# Side-chain replacements in a nanobody against a Thoeris anti-defense 2-like protein

The target was a Thoeris anti-defense 2-like domain-containing protein from Bacilli, and the sequence used may be just one domain of it.

Target sequence: MNIREAIDIALPKGKAITRKEWQKEERMLWIIPTNTSACMILLSNREPVERKLLLGWQPTAEDLQADDWVTY

The binder was a 116-residue nanobody, numbered sequentially along its chain rather than by an antibody scheme.

Starting nanobody: QVQLVESGGGLVRTGGSLRLSCAASGSTSSLKITKWYRQAPGLQREWIATIYNEHFRLYASSVEGRFTGSRENEETVYLYLNNLEPEDTAVYYCEVLVISEARFYWGQGTQVTVSS

A model of the two together, with the target as the first chain:
Amino acid sequence: MNIREAIDIALPKGKAITRKEWQKEERMLWIIPTNTSACMILLSNREPVERKLLLGWQPTAEDLQADDWVTY
Amino acid sequence: QVQLVESGGGLVRTGGSLRLSCAASGSTSSLKITKWYRQAPGLQREWIATIYNEHFRLYASSVEGRFTGSRENEETVYLYLNNLEPEDTAVYYCEVLVISEARFYWGQGTQVTVSS
């Protein structure tokens, strides 16, 4: 699904979204959508401690155009 | 106002188990992300786990397979420490992001001591 469709499902249920490409590469990245000043929250398994949870995730244009979004 | 309390630490023998608790009161309706850290004397603080919900649990390689986190409810996360060794002796801390506030809270820590 696209990112809008994934957010529409995940946001009201408090779920995360991710890309199938990220799972395929074993990057272990997830995005928690919020309507708060936390914005979109990035969770990561591969980043250093200080970056395993980041507020205000900035998508690339590719992320916004992608069709491989799924909910978690 | 959120108040965060760790508990469940204590003295156990090698091979023993403990259940730590991280309770965040005062923000009952907000989703939370809980991280666990530990700090042994003279060492830097070590990240050991991140708990969001039933499906998103991340562990440091040093504890994977022995430690398990679970969210009891919006206020409380448990960390189960199994097969403890003397090297696991540390003060254990939780850090909680309260998502609705975009704010991080720390507890004062709970001591875990593992004897041989």

The site on the target centred on strands bearing the largely nonpolar side chains of W30, I32, I41, L43, L53, L55 and Y72. Around them lay loop residues, including G14, T34, T36, S37, A38 and N45. The nanobody met this surface with its three variable loops, CDR1 to CDR3, and with its framework residue W47, which lay against target V49 and K52.

All structures here were computed, as were the outcomes judged from them; nothing was measured. Each mutant was built on the best design so far and compared with it.

## Y52->V and F104->L

Binder Y52, in CDR2, hydrogen-bonded to the backbone of target G14 and rested against target I32. Binder F104, in CDR3, touched target L53. Binding under Y52->V and F104->L was predicted to be impaired, and the starting design was kept.

The mutant could not be placed reliably on the target. Valine has no hydroxyl for a hydrogen bond, and both new side chains were smaller, but the loss could not be assigned to either replacement.

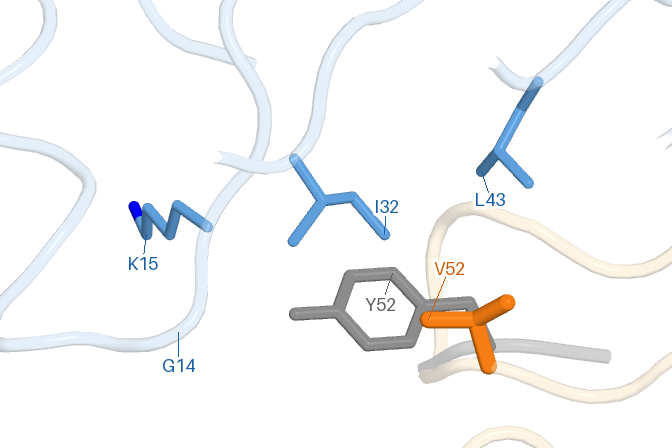
Y52->V near target G14, K15, I32 and L43, with the old side chain in gray, the new one in orange and target residues in blue. Here and below, any dashes link polar atoms that lie close in one sampled model; some don't hold up in repeat predictions, and the text doesn't count them.

## S100->A

Binder S100, in CDR3, only grazed target T36. With S100->A, affinity was expected to hold steady, and the replacement was not adopted.

Alanine grazed the same residue, while binder F104 picked up a contact with target L55. The serine hydroxyl apparently contributed little.

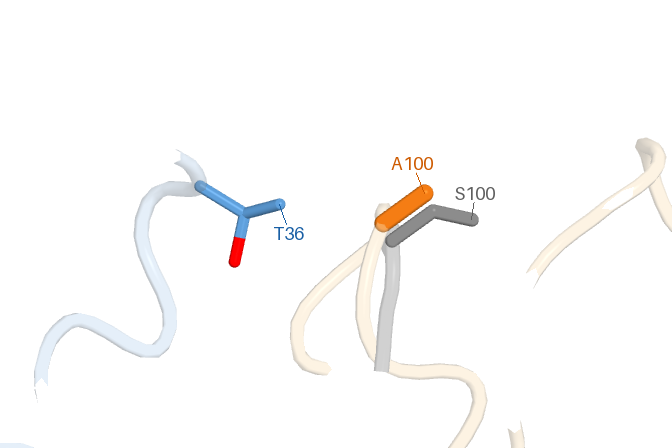
S100->A beside target T36.

## L58->F

Binder L58, in CDR2, lay against target W30 and N45. With L58->F in place, the binder was predicted to outperform the starting design, and it became the best design so far.

Phenylalanine kept both contacts and added target S44. Its broad ring probably covered the surface beside the tryptophan more fully than leucine had.

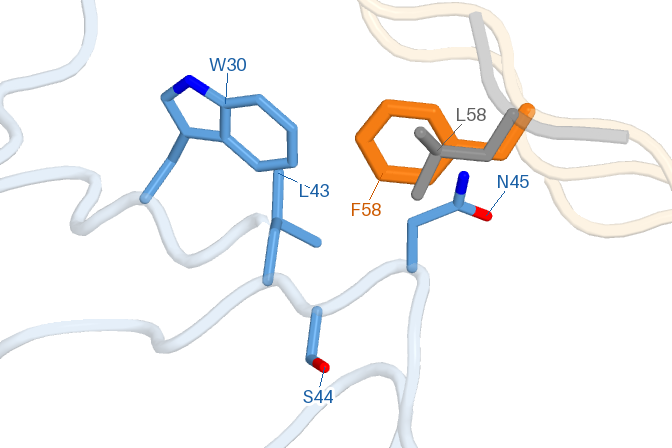
L58->F with target W30, L43, S44 and N45.

## S100->A and F104->W

In CDR3, binder S100 brushed target T36 and binder F104 rested on target L53. The computed affinity with S100->A and F104->W roughly equalled that of the best design so far, and neither was kept.

Both new residues had the same partners as the old. The larger tryptophan ring seemed to fit without finding anything more to touch.

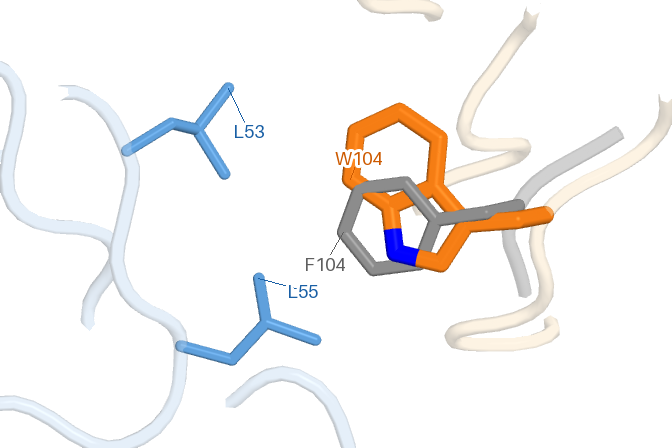
F104->W near target L53 and L55.

## L31->T and I99->E

Binder L31, in CDR1, made slight contact with target G14. Binder I99, in CDR3, lay against target T34 and I41, and its backbone hydrogen-bonded to target T36. L31->T with I99->E gave what was likely a poorer binder by prediction, and the pair was dropped.

The nanobody took a different pose. T31 hydrogen-bonded to target T36 and touched target A38. E99 hydrogen-bonded to target S37 and the A38 backbone, and also leaned on those two and target L55. These new polar bonds apparently did not make up for the original fit, though either replacement could have driven the shift.

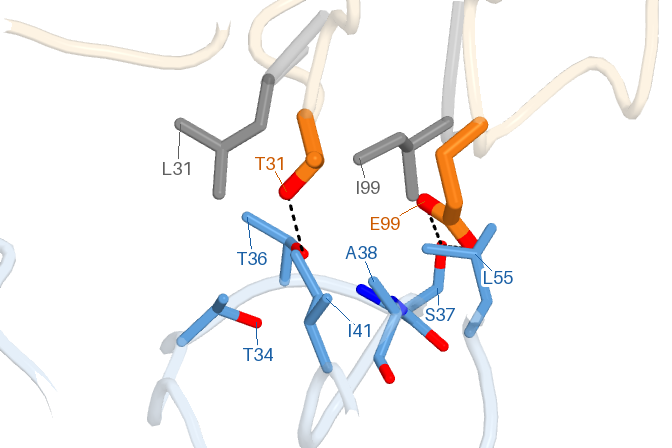
I99->E and L31->T near target T34, T36, S37, A38, I41 and L55, with the old binder laid onto the new pose.

## I99->Y

This mutant changed only binder I99, the partner of target T34, I41 and, through its backbone, T36. Modelled binding under I99->Y was severely impaired, so isoleucine stayed.

No dependable pose emerged. A long ring ending in a hydroxyl may have been too bulky or too polar for a spot that suited a compact hydrocarbon.

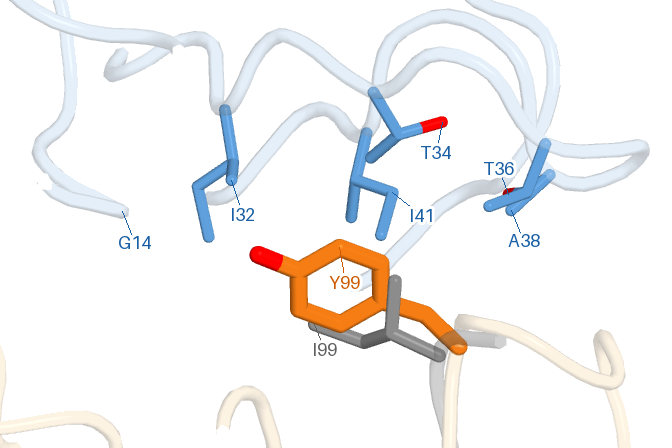
I99->Y among target G14, I32, T34, T36, A38 and I41.

## F56->I

Binder F56, in CDR2, touched target A16, W30, L43 and Y72. Once the binder carried F56->I, its affinity was predicted to rise. This became the best design so far, with F58 retained.

Isoleucine touched only target W30 and Y72, so the contacts did not explain the gain. Perhaps a smaller nonpolar side chain sat more easily beside the two target rings.

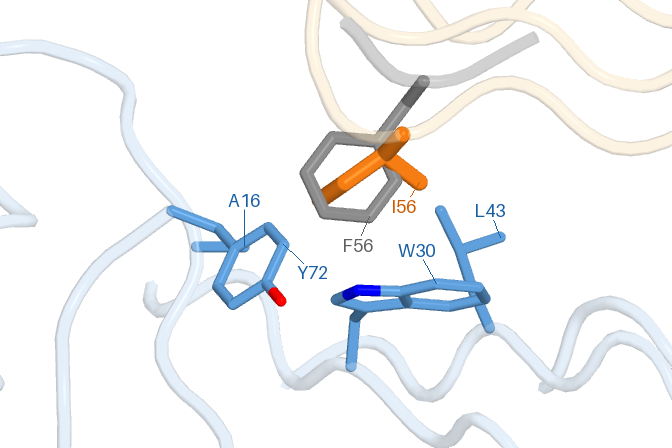
F56->I with target A16, W30, L43 and Y72.

## F58->L and A102->N

Binder F58 covered target W30, S44 and N45, while binder A102, in CDR3, touched target S37 and A38. With F58->L and A102->N in place, the binder approximately matched the best design so far in predicted binding, and neither was adopted.

L58 lost target S44. N102 hydrogen-bonded to target S37 and still touched A38, and binder N53 gained a hydrogen bond to the backbone of target Y72. Since phenylalanine had earlier beaten leucine at position 58, the new bonds may have offset a loss there, but asparagine was not tested alone.

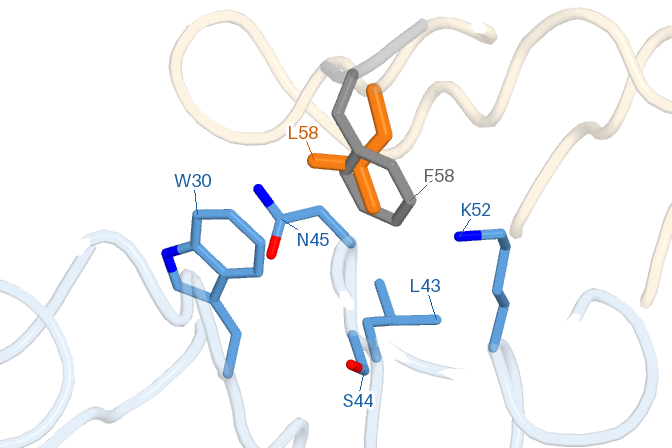
F58->L near target W30, L43, S44, N45 and K52.

## L97->V

Binder L97, in CDR3, now made light contact with target I41, L53 and L55. The predicted affinity conferred by L97->V trailed that of the best design so far, and leucine remained.

Valine, one carbon shorter, skimmed only target L53. Even loose contact across this nonpolar patch seemed to be worth having.

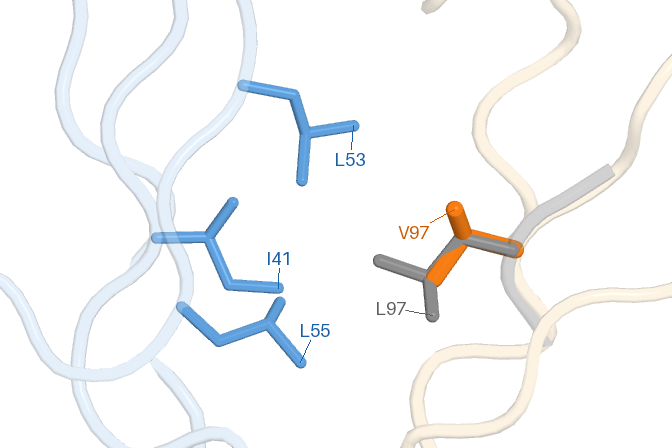
L97->V facing target I41, L53 and L55.

## Y52->G and F58->E

Binder Y52 hydrogen-bonded to the target G14 backbone and touched target I32; binder F58 lay over target W30, S44 and N45. Y52->G with F58->E was predicted to make a much poorer binder, and the pair was discarded.

The model gave no trustworthy arrangement of the complex. Glycine removed a whole side chain and glutamate put a charge where a ring had met tryptophan. Either could have been costly.

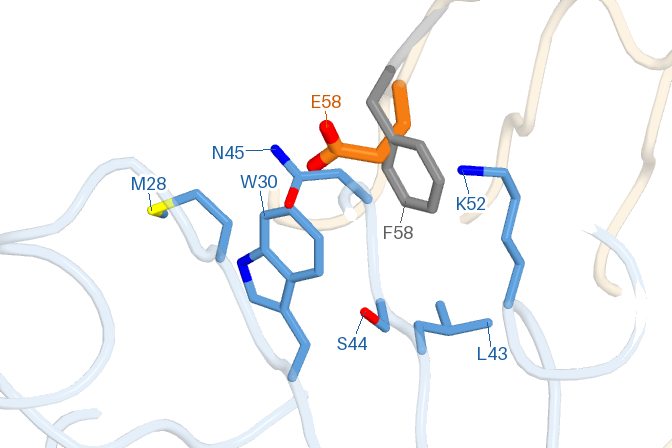
F58->E near target M28, W30, L43, S44, N45 and K52, with the mutant laid onto the earlier design's pose.

## Y52->L

Here binder Y52, with its hydrogen bond to target G14 and its contact with target I32, was replaced alone. Binding under Y52->L was computed to be greatly impaired, so tyrosine was kept.

Leucine touched target I32 and L43 but could not form the hydrogen bond, and binder I33 lost contact with target I41. Nonpolar packing alone was apparently no substitute for tyrosine's reach and hydroxyl, which also fitted the losses in the valine and glycine mutants.

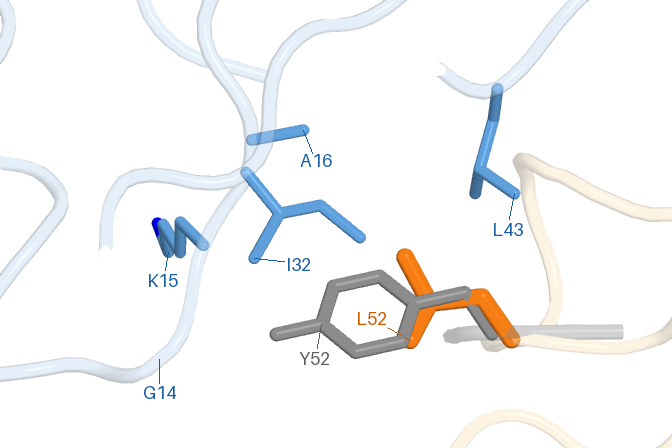
Y52->L with target G14, K15, A16, I32 and L43.

## S100->A with I56 and F58 present

Binder S100 still just brushed target T36. With S100->A on this background, predicted affinity held about level, and serine was retained.

Alanine made the same faint contact, again suggesting that the hydroxyl was dispensable.

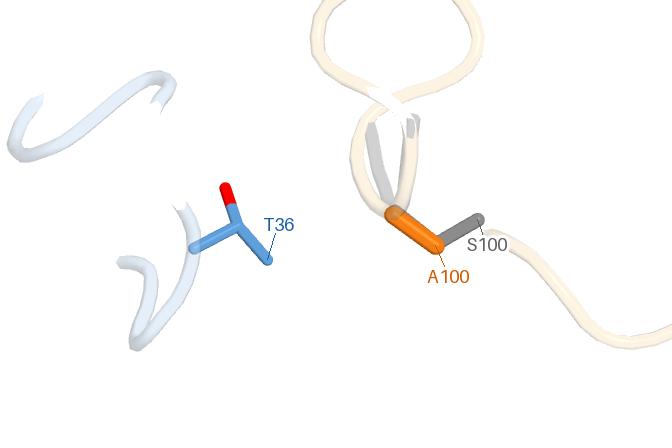
S100->A next to target T36.

## L31->F

Binder L31 by now rested against target G14. With L31->F in place, the binder outperformed the best design so far in the prediction, and F31 was carried forward with I56 and F58.

The ring kept target G14 and extended to target K13, while binder N53 gained a hydrogen bond to the target Y72 backbone. Glycine leaves its backbone exposed, and a flat ring may have covered that and the neighbouring lysine better than leucine did.

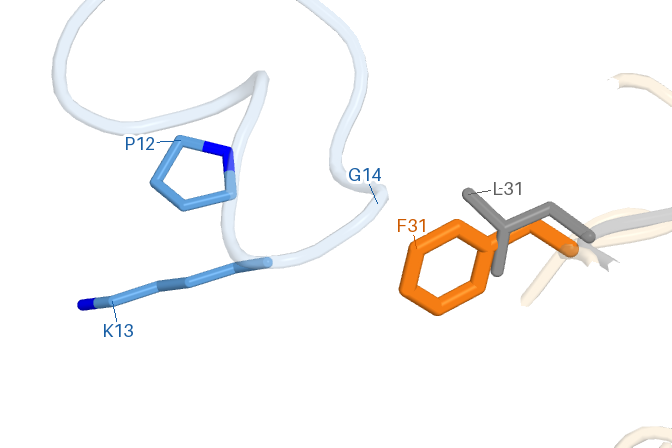
L31->F near target P12, K13 and G14.

## I56->R

Binder I56 sat against target W30 and Y72. The expected affinity with I56->R fell far below that of the best design so far, and isoleucine stayed.

No convincing pose was found. Arginine can stack on aromatic rings, but its length and charge probably did not suit a place that had accepted phenylalanine and favored isoleucine.

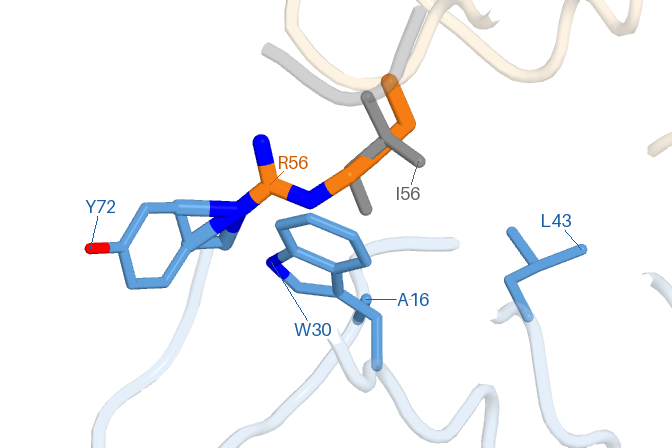
I56->R among target A16, W30, L43 and Y72.

## Y52->L and H55->Y

Binder Y52 touched target G14 and I32 and hydrogen-bonded to the G14 backbone. Binder H55, also in CDR2, lay against target Y72. Y52->L with H55->Y was modelled as a likely poorer binder, and neither was kept.

L52 retained only target I32, Y55 still met target Y72, and binder F31 gained target P12. The lost hydrogen bond was again a plausible cause. The drop was milder than with Y52->L alone, but the background had also changed, so Y55 could not be credited.

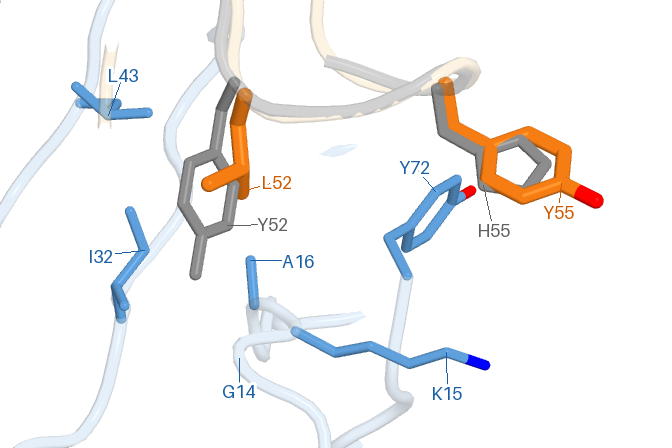
Y52->L and H55->Y with target G14, K15, A16, I32, L43 and Y72.

## I33->H

Binder I33, in CDR1, nestled among target I32, I41, L43 and L53. Predicted binding under I33->H was sharply impaired, and the replacement was rejected.

Histidine kept only target L43 and L53. Binder Y52 lost its packing against target G14 and gained target L43, while binder Y37 reached target V49. A polar, flat ring probably fitted badly in this cluster of branched hydrocarbons.

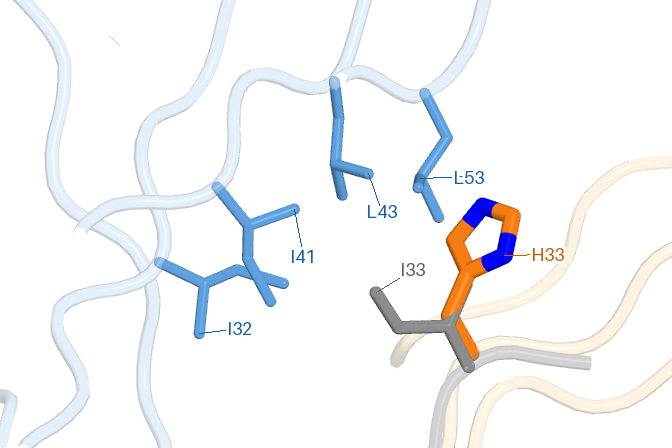
I33->H among target I32, I41, L43 and L53.

## S100->L

Binder S100 remained at the fringe of target T36. With the binder carrying S100->L, affinity was expected to fall, so serine stayed.

Leucine made no more contact than serine had, but binder F31 left target K13 for target I32 and T34. Since alanine had been tolerated, the extra bulk may have disturbed the neighbouring loop indirectly.

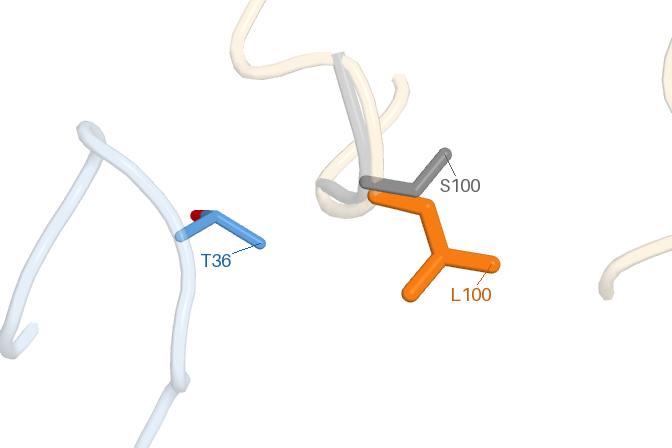
S100->L beside target T36.

## T50->L and A102->V

Binder T50, in CDR2, only skimmed target L43, and binder A102 touched target S37 and A38. With T50->L and A102->V in place, the binder was predicted to outperform the best design so far, and both were carried forward.

L50 settled against target L43, as did binder F58, and V102 touched target T36 and A38. Meanwhile binder I33 lost target L43, binder I56 lost target Y72, and the binder I99 backbone lost its hydrogen bond to target T36. Better nonpolar packing may have outweighed these losses, but the share of each replacement was unknown.

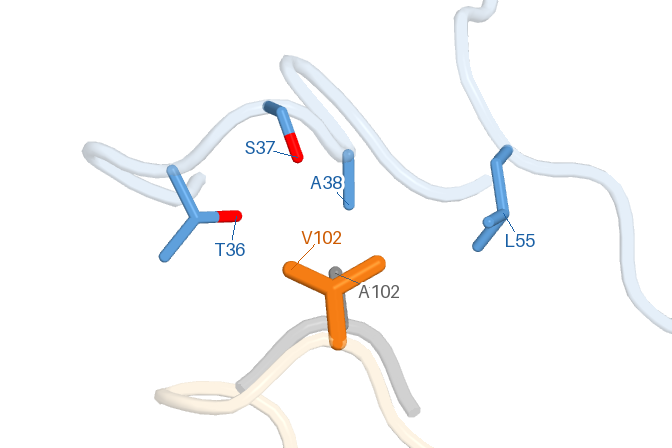
A102->V near target T36, S37, A38 and L55.

## I33->D

Binder I33 now lay against target I32, I41 and L53. The computed affinity conferred by I33->D trailed far behind that of the best design so far, and isoleucine was kept.

Aspartate touched only target L53. Binder L50 lost target L43, although binder Y52 gained it and binder Y37 met target V49. Burying a carboxylate among hydrocarbons is costly, and together with histidine this suggested that the position needed a nonpolar side chain.

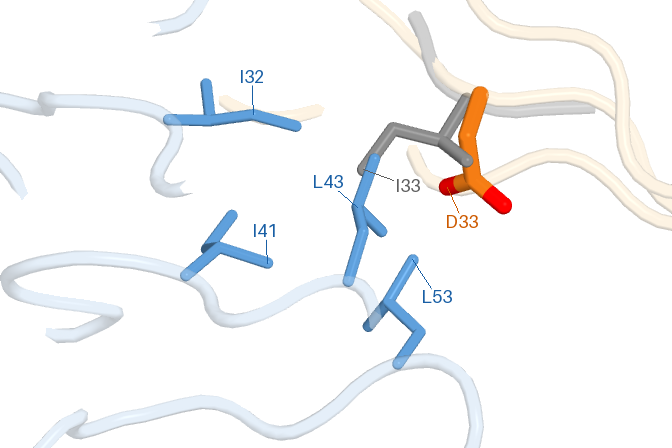
I33->D facing target I32, I41, L43 and L53.

## The resulting design

The best design overall carried L31->F, T50->L, F56->I, L58->F and A102->V. It was predicted to bind far better than the starting nanobody, and its interface was modelled with confidence.

Final nanobody: QVQLVESGGGLVRTGGSLRLSCAASGSTSSFKITKWYRQAPGLQREWIALIYNEHIRFYASSVEGRFTGSRENEETVYLYLNNLEPEDTAVYYCEVLVISEVRFYWGQGTQVTVSS

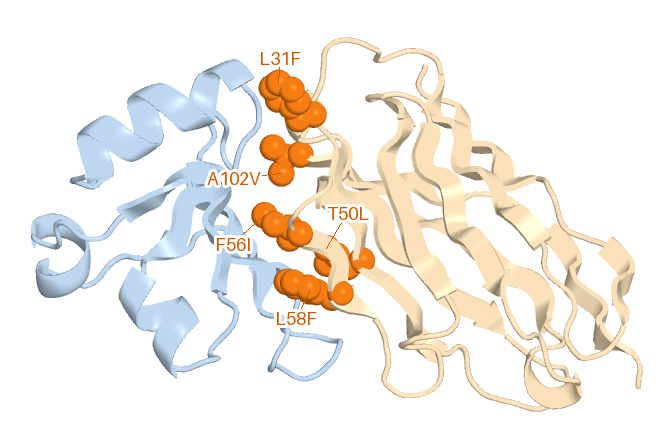
The whole final complex, with the target in pale blue, the binder in pale orange and side chains that differ from the start as orange spheres.

## What this target wanted from a binder

The predictions favored nonpolar side chains of fitting size across the target's strands. That meant binder I33 against target I32, I41 and L53, binder I99 against target T34 and I41, and leucine rather than valine at binder position 97. Beside target W30, they favored isoleucine at binder position 56 and phenylalanine at 58. Binder L50 and V102 were favored as a pair, while binder W47 was never varied.

Near target G14 they favored rings: binder F31, reaching target K13, and binder Y52, whose hydrogen bond to the target backbone was the polar contact with the strongest support. Every mutant lacking that tyrosine fared worse.

The predictions argued against polar or charged residues at binder position 33, arginine at 56 and tyrosine at 99. Binder position 100 did best when small, with serine and alanine about equal. Added contacts and hydrogen bonds were no guarantee of better predicted binding; shape and polarity had to suit the particular patch of target.